Q: How does a small protein cover a greasy patch while also satisfying an exposed strand edge and the charged side chains nearby? That is the problem posed by this site on a KTSC domain-containing protein from Bacillales.

The target sequence is: MQFLFKYRGKVYTDIFTVSMYSMTRKQWRDKGYEDSPSIVLYGGNGRLFAYYTPEEPPDEFFDNKSKDGFNKKYSKQLNLLRRMINDDVPKIAKTFKPANYKPRKIVKAR

The starting minibinder, 65 residues long, is: QRPEYRLDSAEELRELLAEVRAEMGDDDGEDAEQKIYFEALRRLLIRALSPEMRAALESGNIEIV

In silico complex, binder last:
Amino acid sequence: MQFLFKYRGKVYTDIFTVSMYSMTRKQWRDKGYEDSPSIVLYGGNGRLFAYYTPEEPPDEFFDNKSKDGFNKKYSKQLNLLRRMINDDVPKIAKTFKPANYKPRKIVKAR
Amino acid sequence: QRPEYRLDSAEELRELLAEVRAEMGDDDGEDAEQKIYFEALRRLLIRALSPEMRAALESGNIEIV
């Protein structure tokens, strides 16, 4: 299941992708997924939900000719996307009472 | 302070799983359990939306697939 970010009818990126795995939390750790970009939302009865958010904005938002590396044409989209990833998605994840939840931030410049 | 921070989503998920199981029955035996869990999760996440995220969904800035 995915939440897709749109602005004026255009889809830019996913912001919250939830997958289900047929494994325990121990198996998740033993397979090395604690080092992955995916974060556990819920684990129980041999099933585990984990989510993923983007580590960087879409390539369209960058301009290597600008001082901060971002394209001002997309500043409204970038600000809204940052709020969703940094604030809104973590609020949803916290409702699962995860022991060790840390939201990711979008890097402003590459 | 926000309602989404006060929800016990694990408890809500258990309740939604029971509801979805009753609705779907056994027709999709091969992937039935996965479908039940994803539908329950979908309902849960929609309930857990912050006011800002719900407004984004209603205004078309978010699409759920």

A: It has to match shape and polarity together. Every structure and outcome here is computed, and none is measured.

Q: Round one makes the binder substitution p.Gly60Tyr, where a loop glycine grazes target Lys6. What happens?

A: It is expected to hurt badly, and the starting design remains the running best. No reliable binding arrangement emerges, perhaps because the loop cannot accommodate a large ring.

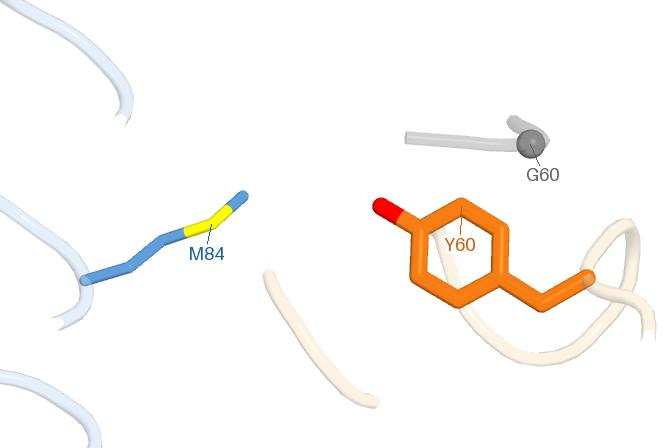
The p.Gly60Tyr variant is overlaid on the earlier pose near target Met84, with old side chains gray, new ones orange and target residues blue. Throughout, dashed lines are the polar contacts of just the one model drawn; only those that persist from model to model count as bonds in the text.

Q: Next come p.Glu4Lys and p.Glu63Ala. Loop residue Glu4 brushes target Thr95, while Glu63, on the binder's strand, pairs backbones with target Leu4 and forms a salt bridge with Lys6.

A: The pair is expected to hurt and is dropped. The binder's placement becomes uncertain. Losing the salt bridge may contribute, but either substitution could be responsible.

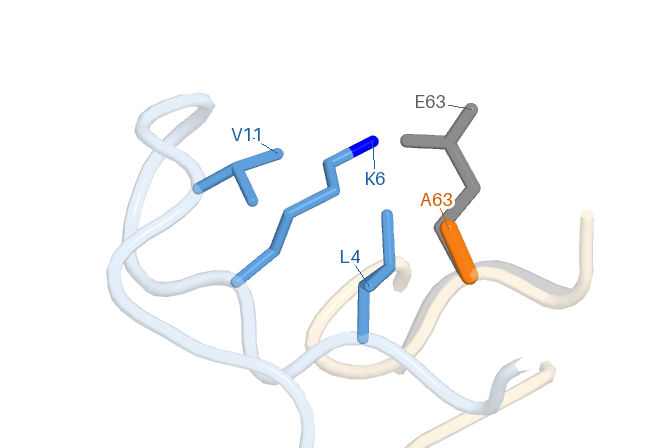
Here p.Glu63Ala appears with target Leu4, Lys6 and Val11.

Q: What about p.Glu63Leu alone, at that same contact with target Leu4 and Lys6?

A: This is also expected to hurt, again leaving no dependable pose. Leucine, like alanine, can pair backbones but carries no charge, which suggests that attraction to target Lys6 matters.

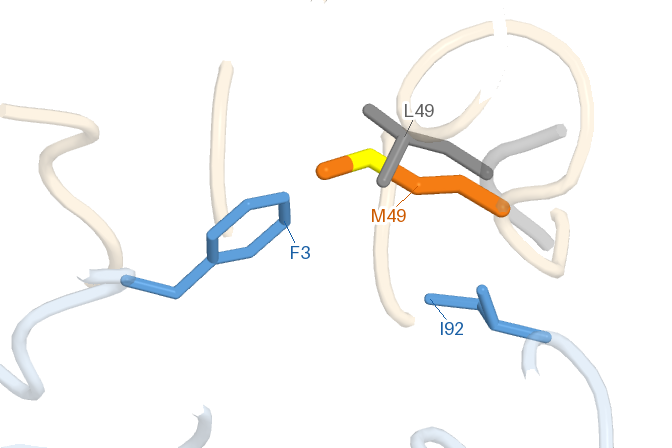
FIGURE_GAP

Q: And how does p.Leu41Met fare? This binder leucine, in the second helix, rests against target Met1, Val18, Phe49 and Phe96.

A: That skips a round, so the order needs restating. Round three is p.Leu49Met, at a binder loop leucine resting on target Phe3. It is expected to make little difference and is not kept: methionine holds that contact, probably as an equivalent hydrophobic partner. Round four is p.Glu63Leu, with the outcome just described.

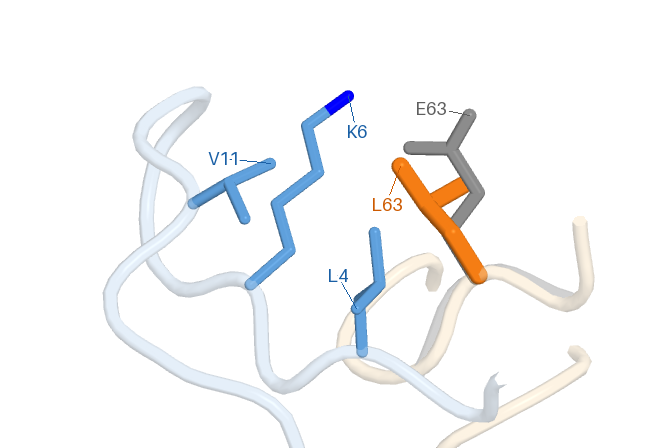
Target Leu4, Lys6 and Val11 are drawn around p.Glu63Leu.

Q: Then what of p.Leu41Met, in round five?

A: It is expected to help and becomes the running best. Methionine touches target Tyr42, Phe49 and Phe96, although binder Ser9 loses hydrogen bonds to target Thr95. A flexible, unbranched chain may settle more easily among the rings.

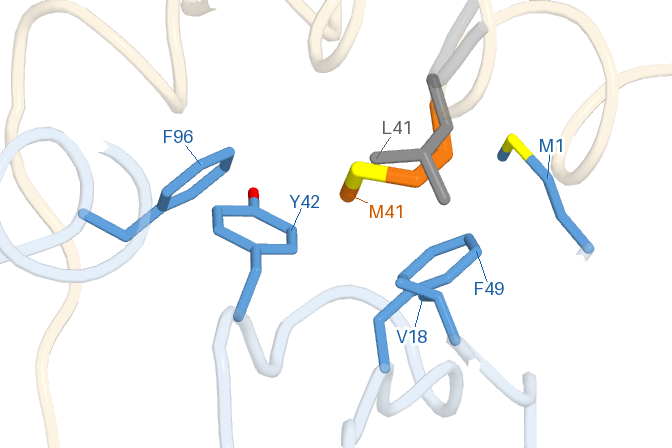
The view shows p.Leu41Met with target Met1, Val18, Tyr42, Phe49 and Phe96.

Q: One helical turn along, binder Leu44 leans on target Phe96. What does p.Leu44Val do?

A: Valine is expected to help and is carried forward. It still meets target Phe96, and binder Ser9 regains its bonds to target Thr95, while binder Met41 leaves target Tyr42. The shorter side chain may let the helices seat better.

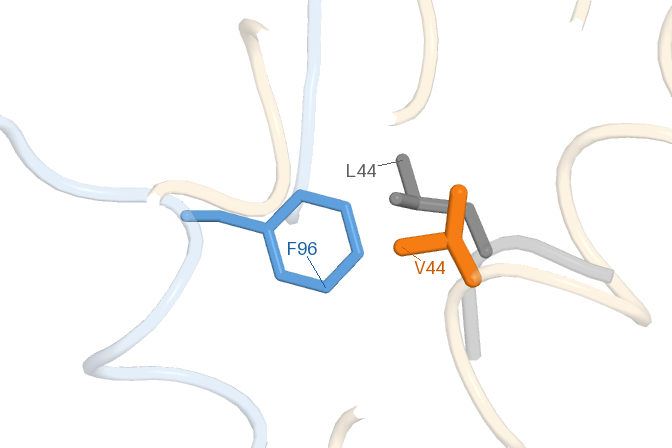
Target Phe96 is shown beside p.Leu44Val.

Q: Round seven combines p.Arg14Lys and p.Phe38Met. Arg14, in the first helix, skims target Tyr42; Phe38, in the second, contacts target Met20 and Phe49.

A: Together they are expected to help, and both join the running best. Binder Lys14 stays peripheral, Met38 meets target Met1 and Phe49, and binder Ile64 gains contact with target Met1. Repacking is a plausible reason, but neither substitution is isolated.

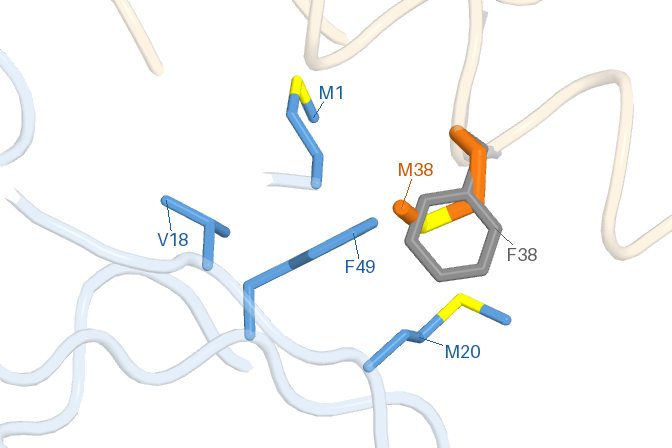
Here p.Phe38Met appears with target Met1, Val18, Met20 and Phe49.

Q: And p.Leu45Val? This second-helix leucine sits against target Met1, Phe3, Val18 and Phe96.

A: Little change is expected, so leucine stays. Valine reaches only target Met1 and Phe3, but new contacts from binder Ala48 and Leu49 may compensate.

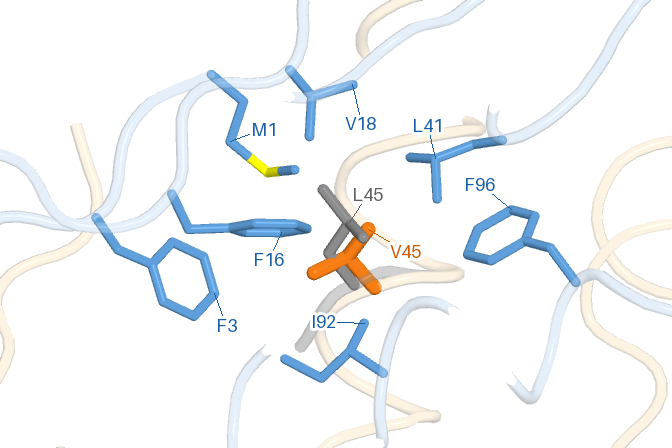
The p.Leu45Val site is drawn with target residues including Met1, Phe3, Val18 and Phe96.

Q: What about p.Leu45Phe at that same position, with p.Leu13Phe, where the first helix touches target Tyr42?

A: The combination is expected to hurt greatly. Binder Phe13 adds target Phe49, and Phe45 adds target Phe16, Leu41 and Ile92. Yet binder Ser9 loses its backbone pairing with target Thr95, so the added bulk may wedge the surfaces apart.

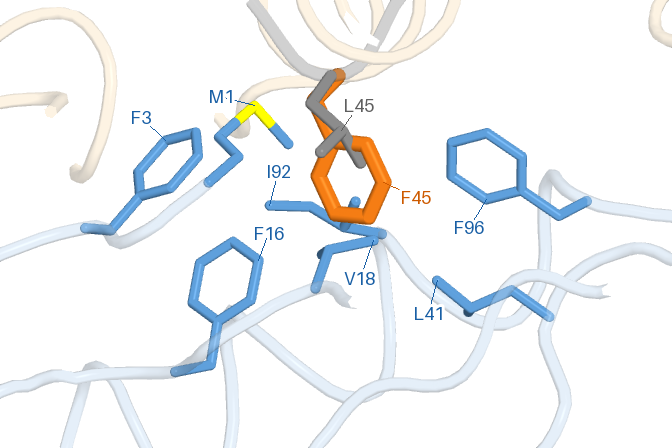
Target residues including Phe16, Leu41, Ile92 and Phe96 surround p.Leu45Phe.

Q: Round ten pairs p.Leu45Asn, in that hydrophobic cluster, with p.Ala48Leu, whose helical alanine lightly touches target Ile92 and Thr95.

A: They are expected to hurt severely, and no trustworthy pose results. Burying a polar amide could be costly, as could crowding by the new leucine.

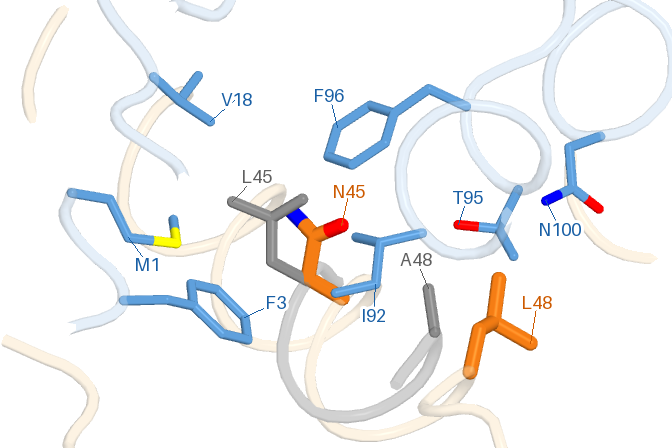
Both p.Leu45Asn and p.Ala48Leu appear with target residues including Phe3, Ile92, Thr95 and Phe96.

Q: How does p.Asn61Leu fare? This loop asparagine touches target Leu80 and hydrogen-bonds to the backbone of target Lys6 through both its backbone and its side chain.

A: It is expected to hurt. Leucine contacts target Phe5, Leu80 and Met84 and keeps the backbone pairing, but apparently that cannot replace the side-chain hydrogen bond.

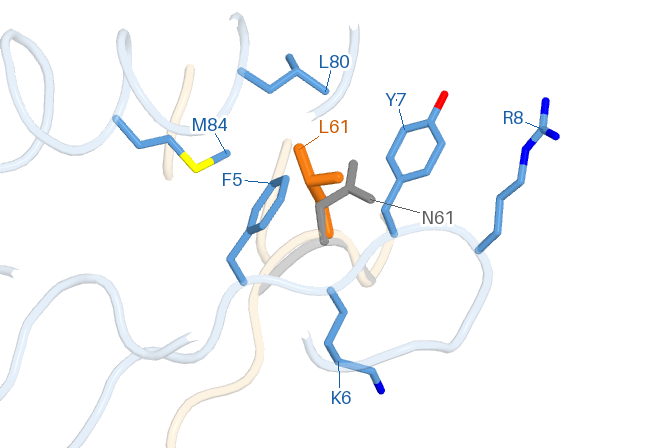
Here p.Asn61Leu is shown with target residues including Phe5, Lys6, Leu80 and Met84.

Q: Next is p.Tyr37Asp, where a second-helix tyrosine lies across target Met20, Arg47 and Phe49.

A: Expect it to hurt a great deal. Aspartate scarcely reaches those residues; binder Ile36 moves into contact, and binder Ser9 loses hydrogen bonds to target Thr95. The ring probably helps hold the helices in position.

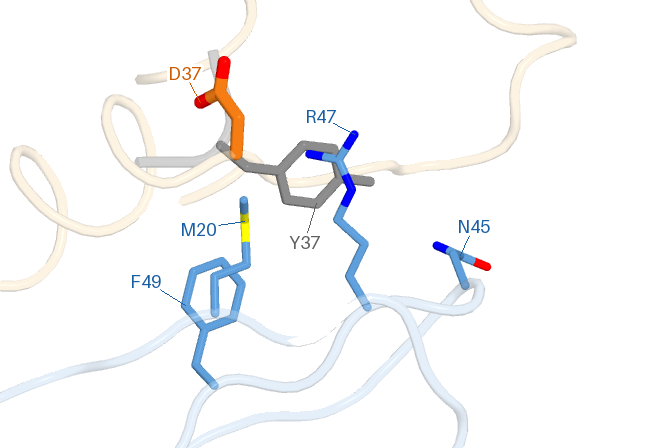
Target Met20, Asn45, Arg47 and Phe49 frame p.Tyr37Asp.

Q: What of p.Ala10Leu with p.Asn61Val? The first-helix alanine touches target Tyr42, and the asparagine engages target Lys6 and Leu80.

A: This pair is expected to hurt. Binder Leu10 still meets target Tyr42, while Val61 touches target Phe5 and retains the backbone pairing. The missing amide is again a suspect, though Leu10 may share responsibility.

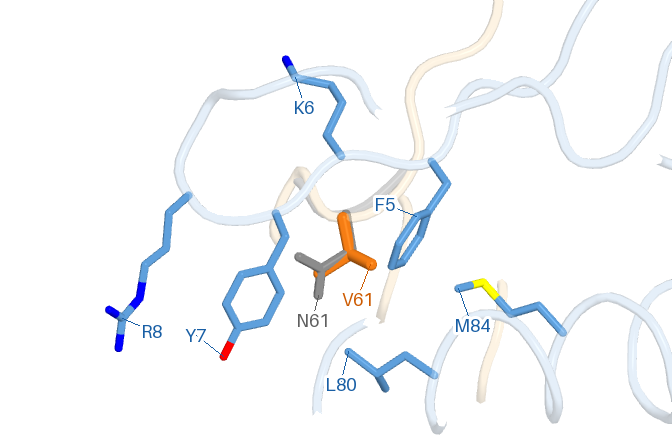
The view shows p.Asn61Val with target residues including Phe5, Lys6 and Leu80.

Q: And p.Glu33Lys, reversing a second-helix charge that just reaches target Arg47?

A: The expected effect is roughly neutral, and the running best stands. Lysine remains just as marginal, which may explain the indifference, while binder Glu30 gains a salt bridge to target Arg47.

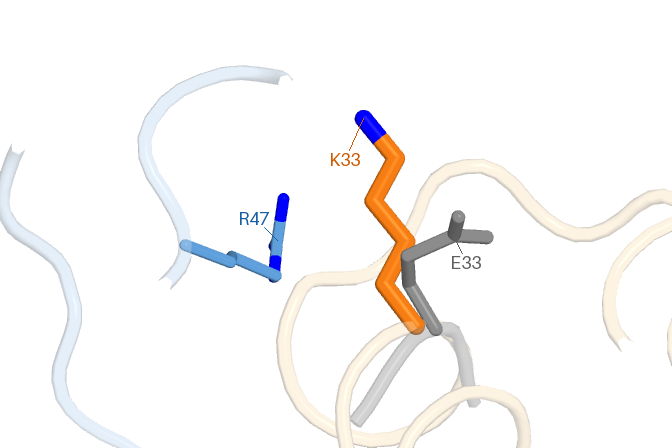
Target Arg47 is drawn beside p.Glu33Lys.

Q: Round fifteen joins p.Tyr37Asp to p.Gly60Asp, replacing the ring on target Met20, Arg47 and Phe49 and the glycine near target Lys6.

A: They are expected to hurt, though less than p.Tyr37Asp alone. Binder Asp37 forms a salt bridge with target Arg47, and Asp60 with target Lys6. These attractions may partly offset the lost ring.

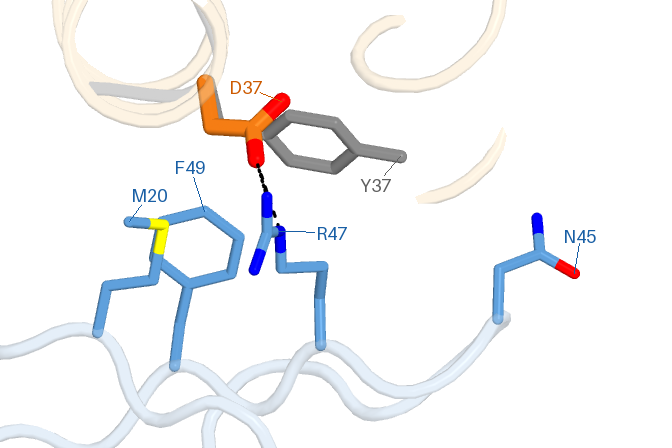
Here p.Tyr37Asp appears with target Met20, Asn45, Arg47 and Phe49.

Q: What about p.Gln34Met with p.Ser50Pro? The second-helix glutamine touches target Met20, and the loop serine hydrogen-bonds to target Asp88.

A: The two are expected to help and are kept. Binder Met34 stays on target Met20, and Pro50 nestles against target Asp88, Lys91 and Ile92. Binder Glu52 gains a salt bridge to target Arg83, and binder Met53 reaches target Phe16. Proline may stiffen the loop and methionine may suit its greasy neighbour, but their contributions cannot be separated.

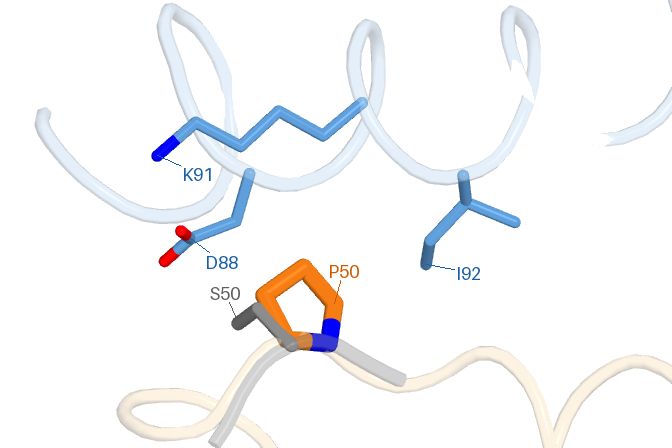
Target Asp88, Lys91 and Ile92 are shown around p.Ser50Pro.

Q: Which design comes out best overall?

A: The one carrying p.Arg14Lys, p.Gln34Met, p.Phe38Met, p.Leu41Met, p.Leu44Val and p.Ser50Pro, which is predicted to be far better than the start.

Its sequence is: QRPEYRLDSAEELKELLAEVRAEMGDDDGEDAEMKIYMEAMRRVLIRALPPEMRAALESGNIEIV

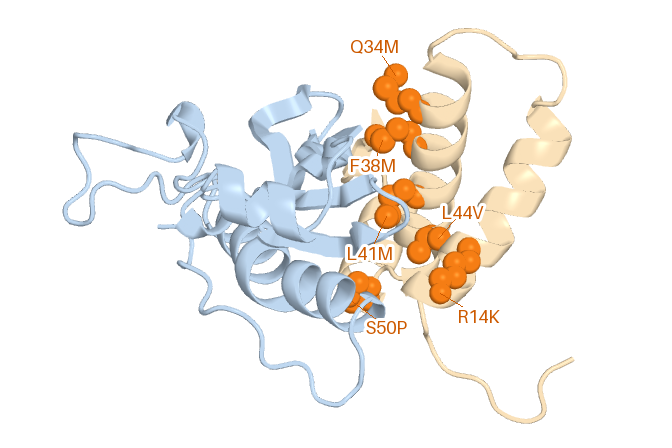
The final complex has the target in pale blue and the binder in pale orange, with changed side chains as orange spheres.

Q: So what does this target want from a binder?

A: The predictions favor moderately sized hydrophobic side chains over target Met1, Phe3, Phe49 and Phe96: methionine at binder position 41, valine at 44, and leucine or valine at 45, with the Tyr37 ring alongside. Binder Met34, Met38 and Pro50 are supported only as members of pairs.

Around that core, they favor keeping binder Asn61 and Glu63 as polar partners for target Lys6, together with the strand pairing to target Gln2 and Leu4 and the hydrogen bonds from binder Ser9 to target Thr95. They disfavor tyrosine at binder position 60, aspartate at 37, phenylalanines at both 13 and 45, and Asn45 combined with Leu48, as well as trading those polar partners for extra grease.